Target, TsaB, the tRNA threonylcarbamoyladenosine biosynthesis protein from Verrucomicrobiota (possibly a single domain of it): MGRSPFGSHSWPRKVALVRTQRRTHPRDRRGAAAMKTMAFELSSAQGSIALLENGAVLFERTFPNDRKHSGLFFENLRFSLQQFGAPEAIVVGLGPGSYAGVRIAIATAIGLRAAGRTTVVGLPSICALEVESSEHCVIGDARRQSFFFARVKDGRVIEGPDLHPASELEAKLRNLALPIYSTEPLPQFPQSIRAFSVARKLAERAREQAGEIDDTRSLEPIYLREPHITQPKTARMPAINK

Starting design, a minibinder of 71 residues: MSLKERIADLEAKIARLYFRREELRREIEELIEEGEDEERYREAKRELKEVLDELVEAKKELERAREELRR

Computed backbone of the complex, before any changes:
Amino acid sequence: MGRSPFGSHSWPRKVALVRTQRRTHPRDRRGAAAMKTMAFELSSAQGSIALLENGAVLFERTFPNDRKHSGLFFENLRFSLQQFGAPEAIVVGLGPGSYAGVRIAIATAIGLRAAGRTTVVGLPSICALEVESSEHCVIGDARRQSFFFARVKDGRVIEGPDLHPASELEAKLRNLALPIYSTEPLPQFPQSIRAFSVARKLAERAREQAGEIDDTRSLEPIYLREPHITQPKTARMPAINK
Amino acid sequence: MSLKERIADLEAKIARLYFRREELRREIEELIEEGEDEERYREAKRELKEVLDELVEAKKELERAREELRR
């Protein structure tokens, strides 16, 4: 017990071998340089960036996330890179939520991957709400008189996101009797509690689920409806010349 | 500014340029679909070319800075 006990007048044989342990540190070259994971969560009105090292938070910031404040994300990113260097991995919140915000997060992560040797993975933003409950519903406005619904348990989406009209969603929520969260105030669902996803939780989820994440998948926002497929008007001879 | 700070600045710049590139690509797609604003279309294409040129230069500058740090 080299830790606590006193009283021994002899040093262990290990001390005599220190020279060989200190020369190259070949076991310290196991490629497990500080496993720094950065996360971007921009799917709602609160933006978030975080940097974790082996589960411990090195850096975390939240900021307004709208067009007026689009520079705040990049300012915080630059600060983190200057202070802590580039991460080995980036986790991006894929929504559902602000399409523009999710696209910023994805494009930025791809840019950092292109600038270095960073891996990028995506997770649903809704699995990373900053709340105490382990099982809850997440809802939000999906426009066209519809709402999305998802059920989250232990940081995993176990149902949805799916679209529902208000009356159908009201009945569903009543039957589940779970805490109900949304990133936005919903006049039609005043029982919902406002809560935001945070980048720190995204990074935690990615660490918890590392063996399950397929990092070869295309990074795309979570679509609540299939995108329209239209032919470009250039193919129909638009008025644009040269 | 230290070499490490310059590397971080270049990394952040590249990331922002990737976002700007994506933003312009989408705007150009919308302008093609609408077919109405030829002036903005030409300007967006010029801006995209500038972003792509900046990306090339920023990546070269980043590689040079990293080589200098390794010395």

The binder was predicted to sit mostly on helices of the target. Its first helix did most of the work. Near its start, Ala8 and Asp9 met the target's Leu81 and Gln82, with Asp9 also forming a salt bridge to the target's Arg78, and Ala12 packed on that arginine. Further along, Ala15 lay against Thr108 and Leu112, Arg16 against Phe74, Tyr18 against Ile110, Gly111 and Ala114, and Phe19 against Phe74 and Ile104. Glu22 rested on Ala107, and Arg26 lay beside Arg103, a residue of like charge. The second helix added Leu62, packed on the target's Ala115, and Arg66, whose side chain hydrogen-bonded to the backbone of Ala115. The target's loops contributed a further edge that includes Lys233 and Ile240.

Both the structures and the binding outcomes below were computed; nothing here was measured in a laboratory. Each variant was compared with the best design so far.

## Variant 1: A8L and E34D

This variant carried A8L and E34D on the first helix. Together they likely made a much looser binder than the best design so far, so neither was kept. Ala8 had packed on the target's Leu81 and Gln82; Leu8 held both and added Gly85. Glu34 had no steady partner, and Asp34 only grazed the target's Lys233. On paper contacts were gained, so the contacts don't explain the fall. One possibility is that the larger leucine was too bulky for this spot.

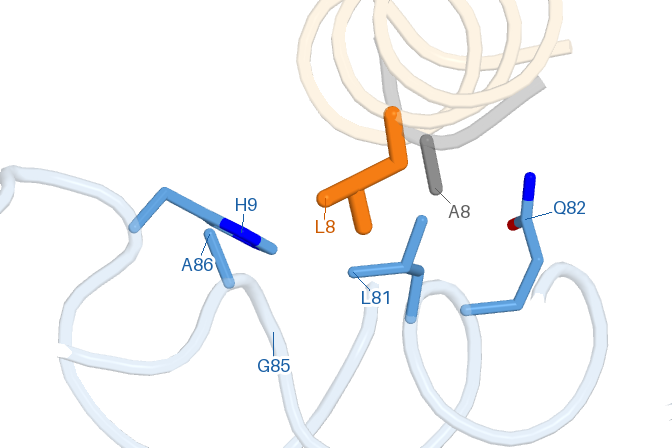
A8L in close-up, with the old side chain in gray, the new one in orange and the target's His9, Leu81, Gln82, Gly85 and Ala86 in blue. These views use one predicted model apiece and draw its polar contacts as dashes; the text counts only contacts that most of the models share.

## Variant 2: E22Y and R66M

Here E22Y changed the first helix and R66M the second. In terms of binding the target, the pair was presumably far inferior to the best design so far, and it was dropped. Glu22 had packed on the target's Ala107, while the side chain of Arg66 had hydrogen-bonded to the backbone of Ala115. The model gave no reliable placement for the variant, so its new contacts can't be read. Methionine cannot replace the arginine's hydrogen bond, which may be part of the cost.

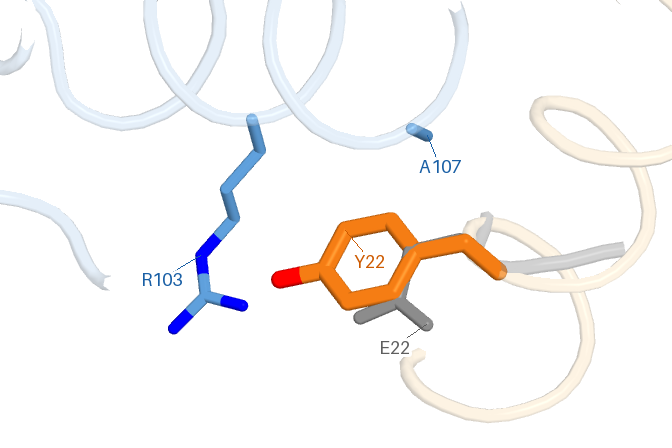
E22Y, with the variant laid onto the earlier design's pose, beside the target's Arg103 and Ala107.

## Variant 3: Y18T, R26M and I32V

All three mutations, Y18T, R26M and I32V, fell on the first helix. Their combined effect on predicted binding was to weaken it greatly, and the best design so far stood unchanged. Tyr18 had covered the target's Ile110, Gly111 and Ala114; Thr18 kept only Gly111. Met26 still packed on Arg103, without the like charge of Arg26, and Val32 lost a faint touch on Ile240. The whole pose also shifted. The likeliest reason is that threonine, small and not aromatic, covered too little of the surface tyrosine had filled.

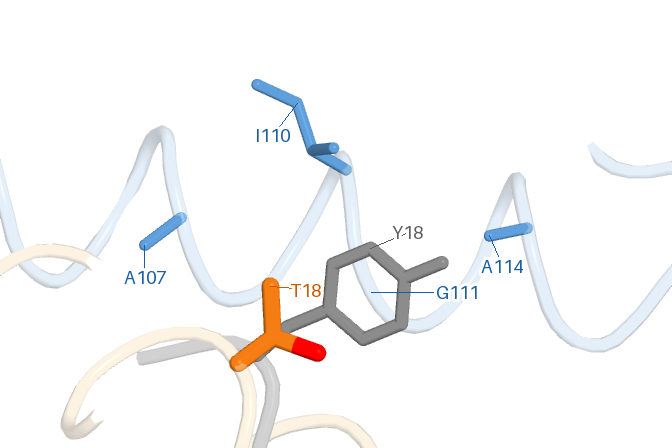
Y18T in close-up, with the target's Ala107, Ile110, Gly111 and Ala114.

## Variant 4: R16G and E38Q

R16G altered the first helix and E38Q the second. The result was likely a looser binder than the best design so far, by a plain margin, and both mutations were discarded. Arg16 had packed on the target's Phe74, whereas Gly16 made only slight contact with it. Glu38 had brushed Ile240, and Gln38 had no steady contact. Glycine has no side chain to lay against the phenylalanine, which probably accounts for some of the loss.

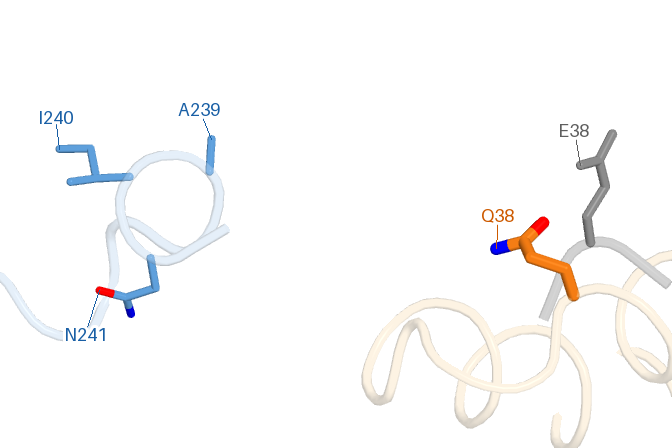
E38Q in close-up, with the target's Ala239, Ile240 and Asn241.

## Variant 5: F19R and E38V

This variant joined F19R on the first helix to E38V on the second. It was presumably far inferior to the best design so far at binding the target, and it was not carried forward. Phe19 had packed on the target's Phe74 and Ile104, and Glu38 had lightly touched Ile240. No trustworthy pose emerged for the variant, so neither replacement's contacts are known. Arginine would have put a positive charge where an aromatic ring had met two nonpolar side chains, a plausible source of trouble.

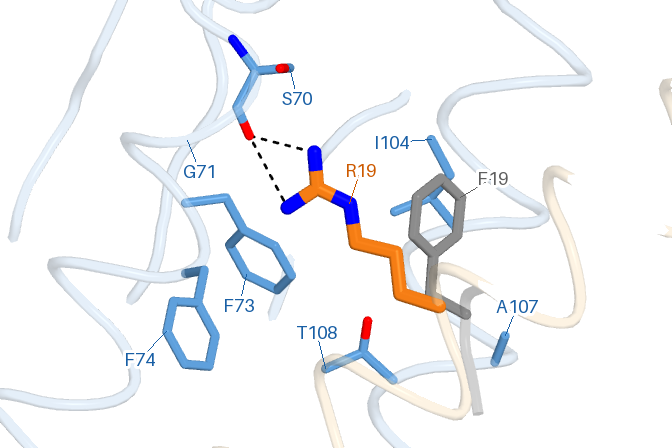
F19R in close-up, with the target's Ser70, Gly71, Phe73, Phe74, Ile104, Ala107 and Thr108.

## Variant 6: A8L and Y18F

A8L was tried again, this time with Y18F. The predicted effect on binding was to weaken it sharply, and the best design so far kept Ala8 and Tyr18. Leu8 again packed on the target's Leu81, Gln82 and Gly85. Phe18 held the same three residues as Tyr18: Ile110, Gly111 and Ala114. The listed contacts therefore show no loss that would explain the result. Either the bulk of Leu8 or the missing hydroxyl at position 18 could be involved, and this variant cannot separate them.

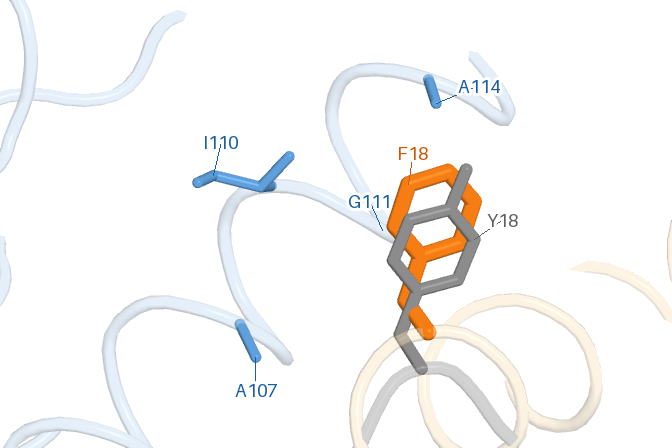
Y18F in close-up, with the target's Ala107, Ile110, Gly111 and Ala114.

## Variant 7: E22M, L62D and R66Y

E22M sat on the first helix, L62D and R66Y on the second. The trio likely made a far looser binder than the best design so far, and none of it was kept. Before the change, Glu22 packed on the target's Ala107, Leu62 packed on Ala115, and Arg66 hydrogen-bonded through its side chain to Ala115's backbone. Afterward the complex could not be placed with confidence. Asp62 would have set a negative charge against nonpolar Ala115, which may have hurt, though three mutations came at once.

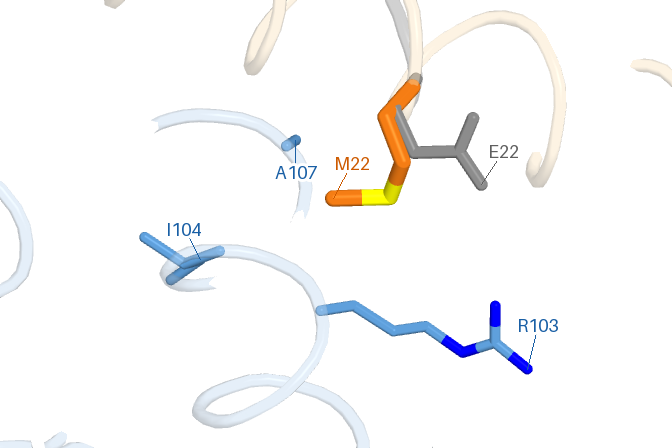
E22M in close-up, with the target's Arg103, Ile104 and Ala107.

## Variant 8: A15S and E22Q

A15S and E22Q were both on the first helix. In terms of binding the target, they presumably left the design far inferior to the best so far, which remained in place. Ala15 had packed on the target's Thr108 and Leu112; Ser15 kept Thr108 but lost Leu112. Gln22 still packed on Ala107, as Glu22 had, but without the negative charge. A polar serine may suit the neighborhood of Leu112 poorly, although the contacts alone hardly justify so large a drop.

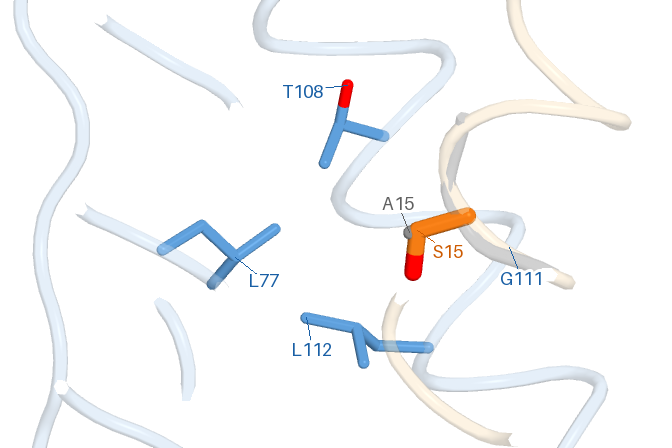
A15S in close-up, with the target's Leu77, Thr108, Gly111 and Leu112.

## Variant 9: A8G, R16E and E29R

A8G, R16E and E29R were spread along the first helix. Their joint effect on predicted binding was to strengthen it, so all three were carried forward. Gly8 only skimmed the target's Leu81 and Gln82, where Ala8 had packed. Glu16 kept the packing on Phe74 that Arg16 had made, and Arg29 lightly touched Ile240. Elsewhere, the binder's Glu23 formed a salt bridge with the target's Arg103, while Asp9 lost its hydrogen bond to Gln82. That new pairing of opposite charges may have helped, but no single mutation can be credited.

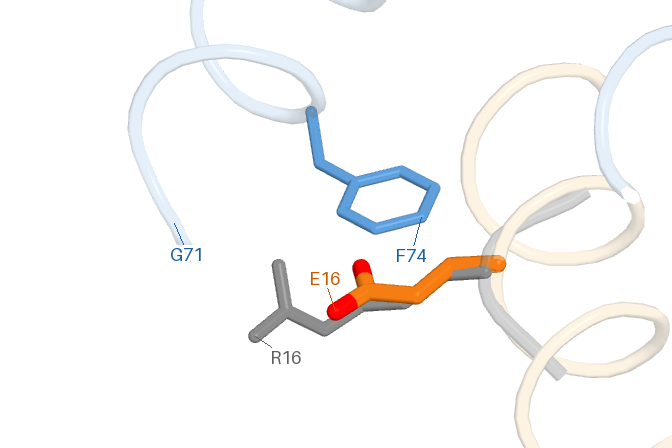
R16E in close-up, with the target's Gly71 and Phe74.

## Variant 10: D9K and E23Q

This variant combined D9K and E23Q, again on the first helix. It was likely neither tighter nor looser than the best design so far, and that design was left unaltered. Asp9 had lightly touched the target's Arg78 and Gln82; Lys9 packed on Gln82. Gln23 gave up Glu23's salt bridge with Arg103, and Phe19 lost its packing on Ala107. The salt bridge may therefore be worth little, or the firmer contact at position 9 may have offset its loss.

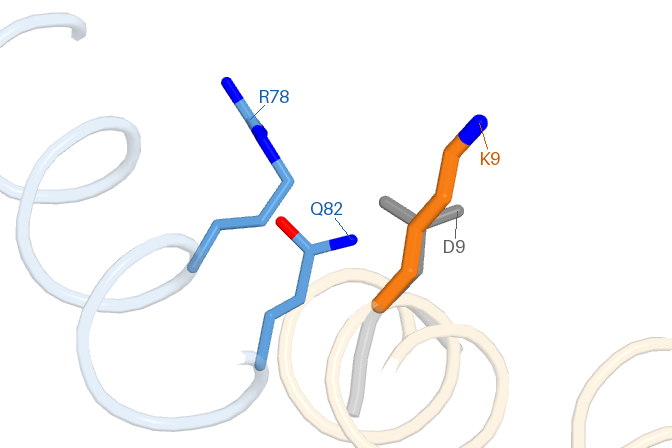
D9K in close-up, with the target's Arg78 and Gln82.

## Variant 11: G8K, A12L and R66V

G8K and A12L changed the first helix, R66V the second. The set was presumably far inferior to the best design so far in binding the target, and all three were rejected. Gly8 had grazed the target's Leu81 and Gln82, Ala12 had packed on Arg78, and Arg66's side chain had hydrogen-bonded to the backbone of Ala115. No dependable pose was predicted for the variant. Valine cannot make that hydrogen bond, one likely contributor among several.

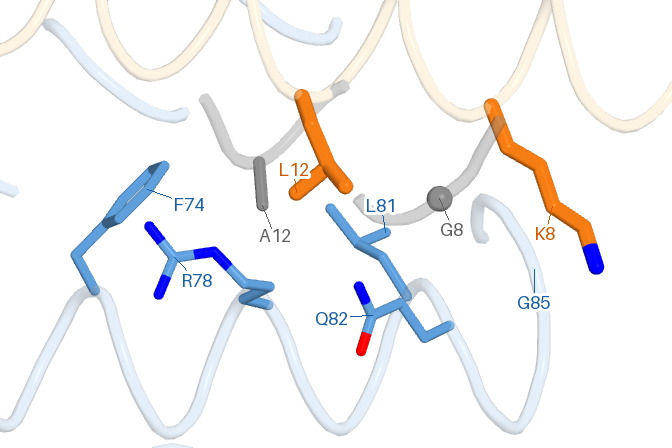
A12L and G8K in close-up, with the target's Phe74, Arg78, Leu81, Gln82 and Gly85.

## Variant 12: E16M and E23Y

E16M and E23Y were made together on the first helix. Their predicted effect was to weaken binding greatly, so Glu16 and Glu23 stayed. Met16 still packed on the target's Phe74, but Tyr23 lost the salt bridge to Arg103. Asp9 gained packing on Gln82, while Phe19 let go of Ala107 and Ile32 of Ile240. The lost salt bridge is not a sufficient explanation, since E23Q had lost it too in a variant that held level. The contacts leave the size of the drop unexplained.

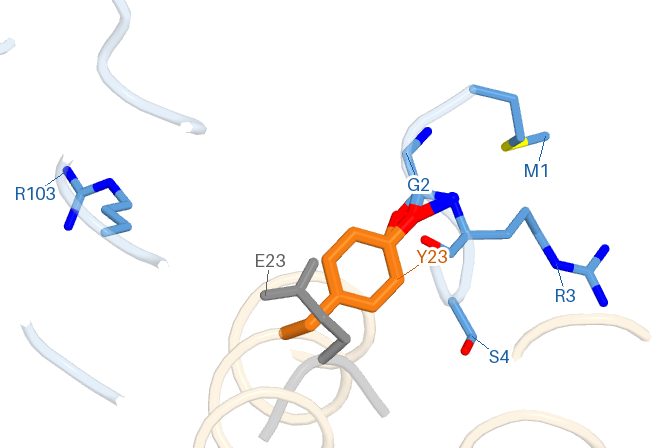
E23Y in close-up, with the target's Met1, Gly2, Arg3, Ser4 and Arg103.

## Variant 13: F19W and I28V

F19W was paired with I28V on the first helix. The variant was likely no tighter and no looser than the best design so far, and neither mutation was adopted. Trp19 packed on the target's Phe74, Ile104 and Ala107, just as Phe19 had. Val28 lost the packing that Ile28 had made on Ile240. A second large aromatic side chain seems to have served position 19 about as well as the first.

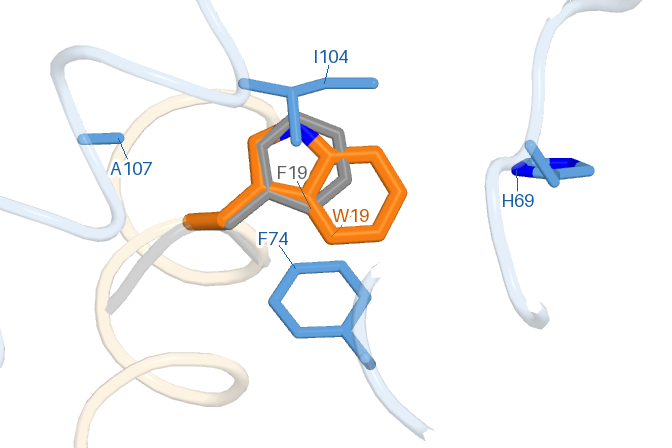
F19W in close-up, with the target's His69, Phe74, Ile104 and Ala107.

## Variant 14: A15G and F19Y

A15G and F19Y lay close together on the first helix. In terms of binding the target, the pair was presumably superior to the best design so far, and both were carried forward. Tyr19 kept Phe19's packing on the target's Phe74, Ile104 and Ala107. Gly15 touched Ala107, Thr108 and Gly111 only lightly, where Ala15 had packed on Thr108 and Leu112. No new contact explains the gain. Tyrosine kept the aromatic ring and added a polar hydroxyl, which may have suited this site, but the two mutations were not tested apart.

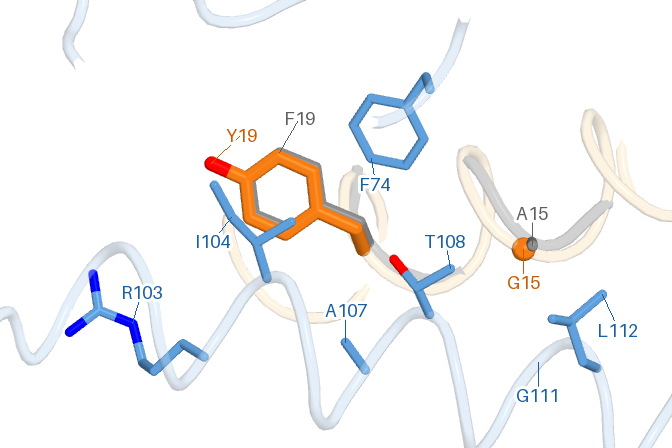
F19Y and A15G in close-up, with the target's Phe74, Arg103, Ile104, Ala107, Thr108, Gly111 and Leu112.

## Variant 15: E11Q and E36T

E11Q was on the first helix, and E36T was in the loop between the helices. Predicted binding was left about as it was, and the best design so far kept both glutamates. Gln11 made the same light contacts as Glu11 with the target's Leu81, Ala86 and Leu112, and added Ala115. Thr36 lost Glu36's salt bridge with Lys233. That salt bridge probably contributes little, unless a small gain at position 11 hid its loss.

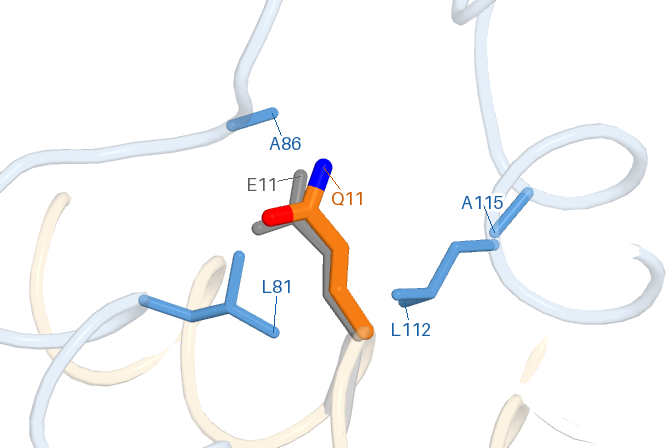
E11Q in close-up, with the target's Leu81, Ala86, Leu112 and Ala115.

## Variant 16: E33K, E34A and L62V

E33K and E34A came at the end of the first helix, L62V on the second. The three likely made a binder neither tighter nor looser than the best design so far, and none was taken up. Glu33 had shared a backbone-to-backbone hydrogen bond with the target's Lys233; Lys33 merely touched that residue. Ala34 lost Glu34's faint contact with Lys233, and Val62 brushed Ala115 much as Leu62 had. This edge of the interface appears tolerant, perhaps because its contacts were mostly light.

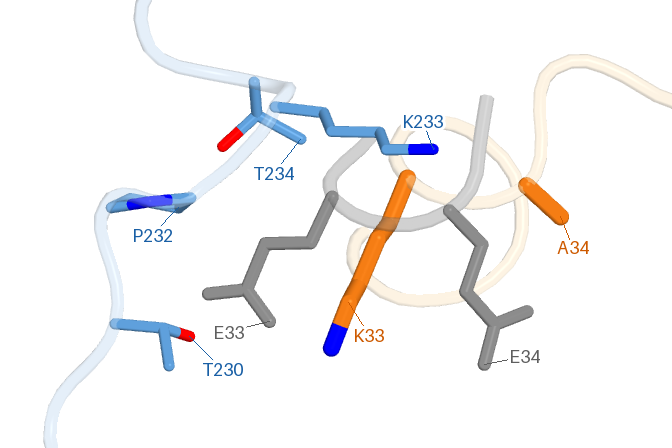
E33K and E34A in close-up, with the target's Thr230, Pro232, Lys233 and Thr234.

## Variant 17: D9E, E36D and K45D

D9E, E36D and K45D touched the first helix, the loop and the second helix in turn. The variant was presumably on par with the best design so far, which was therefore retained. Glu9 packed on the target's Gln82, where Asp9 had only grazed Arg78 and Gln82. Asp36 lost the salt bridge to Lys233 and lightly met Met237 instead. Asp45 kept a slight touch on Lys242 but not on Ile240, and Tyr19 lost its packing on Ala107. Aspartate's shorter side chain may explain the broken salt bridge, with little predicted cost.

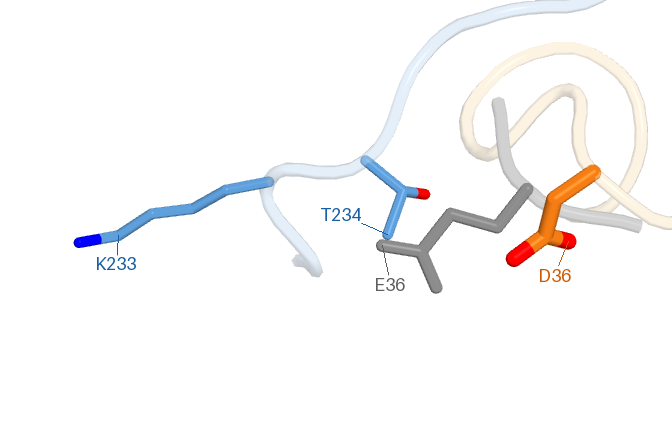
E36D in close-up, with the target's Lys233 and Thr234.

The overall best was the design from variant 14, which differs from the start by A8G, A15G, R16E, F19Y and E29R. Its predicted binding was far stronger than the starting design's, and its modelled interface was confident.

Final design: MSLKERIGDLEAKIGELYYRREELRREIRELIEEGEDEERYREAKRELKEVLDELVEAKKELERAREELRR

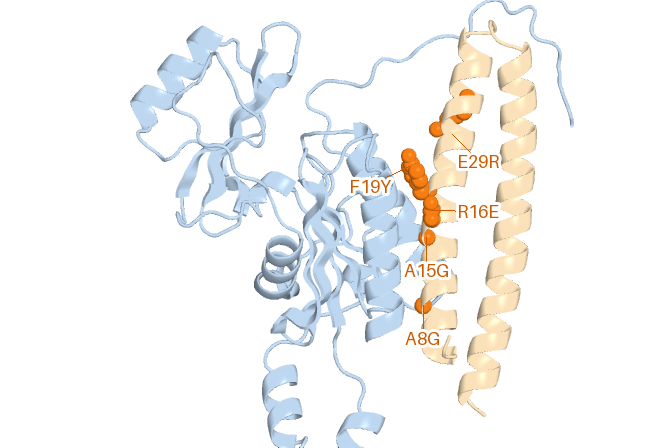
The whole final complex, with the target in pale blue, the binder in pale orange and the side chains that differ from the start as orange spheres.

## What this target wants from a binder

The predictions favor a first helix that lays aromatic side chains on the target's nonpolar helical surface. Position 18 calls for tyrosine over Ile110, Gly111 and Ala114: threonine and phenylalanine both appeared in much weaker variants, though always with other mutations. Position 19 wants a large aromatic to meet Phe74, Ile104 and Ala107. Tyrosine is in the final design, tryptophan held level, and arginine came with a severe loss.

Close to the target, small residues look safest. Glycine at positions 8 and 15 arrived with gains, while leucine or lysine at 8, and serine at 15, accompanied large losses. Alanine at 12 is best left alone, since its one replacement, leucine, was in a failed combination. Position 16 needs a side chain that can lie on Phe74. Glutamate does this in the final design, and glycine gave it up.

Two polar positions deserve protection. Every variant that replaced Glu22, beside Ala107, or Arg66, which hydrogen-bonds to the backbone of Ala115, was predicted to bind far worse. None of those mutations was tested alone, so the case is strong but not proven.

The salt bridges to Arg103 and Lys233 look helpful rather than essential, because variants lacking one or the other held level. Tyrosine at 23 is still a poor bet. Positions 9, 11, 28, 33, 34, 36 and 45 tolerated the changes made in the level variants, as did leucine to valine at 62, although offsetting effects could be hidden there. Above all, the predictions advise against bulk at position 8, charge at position 19 and any loss of Arg66, and against judging a mutation by its contact list alone.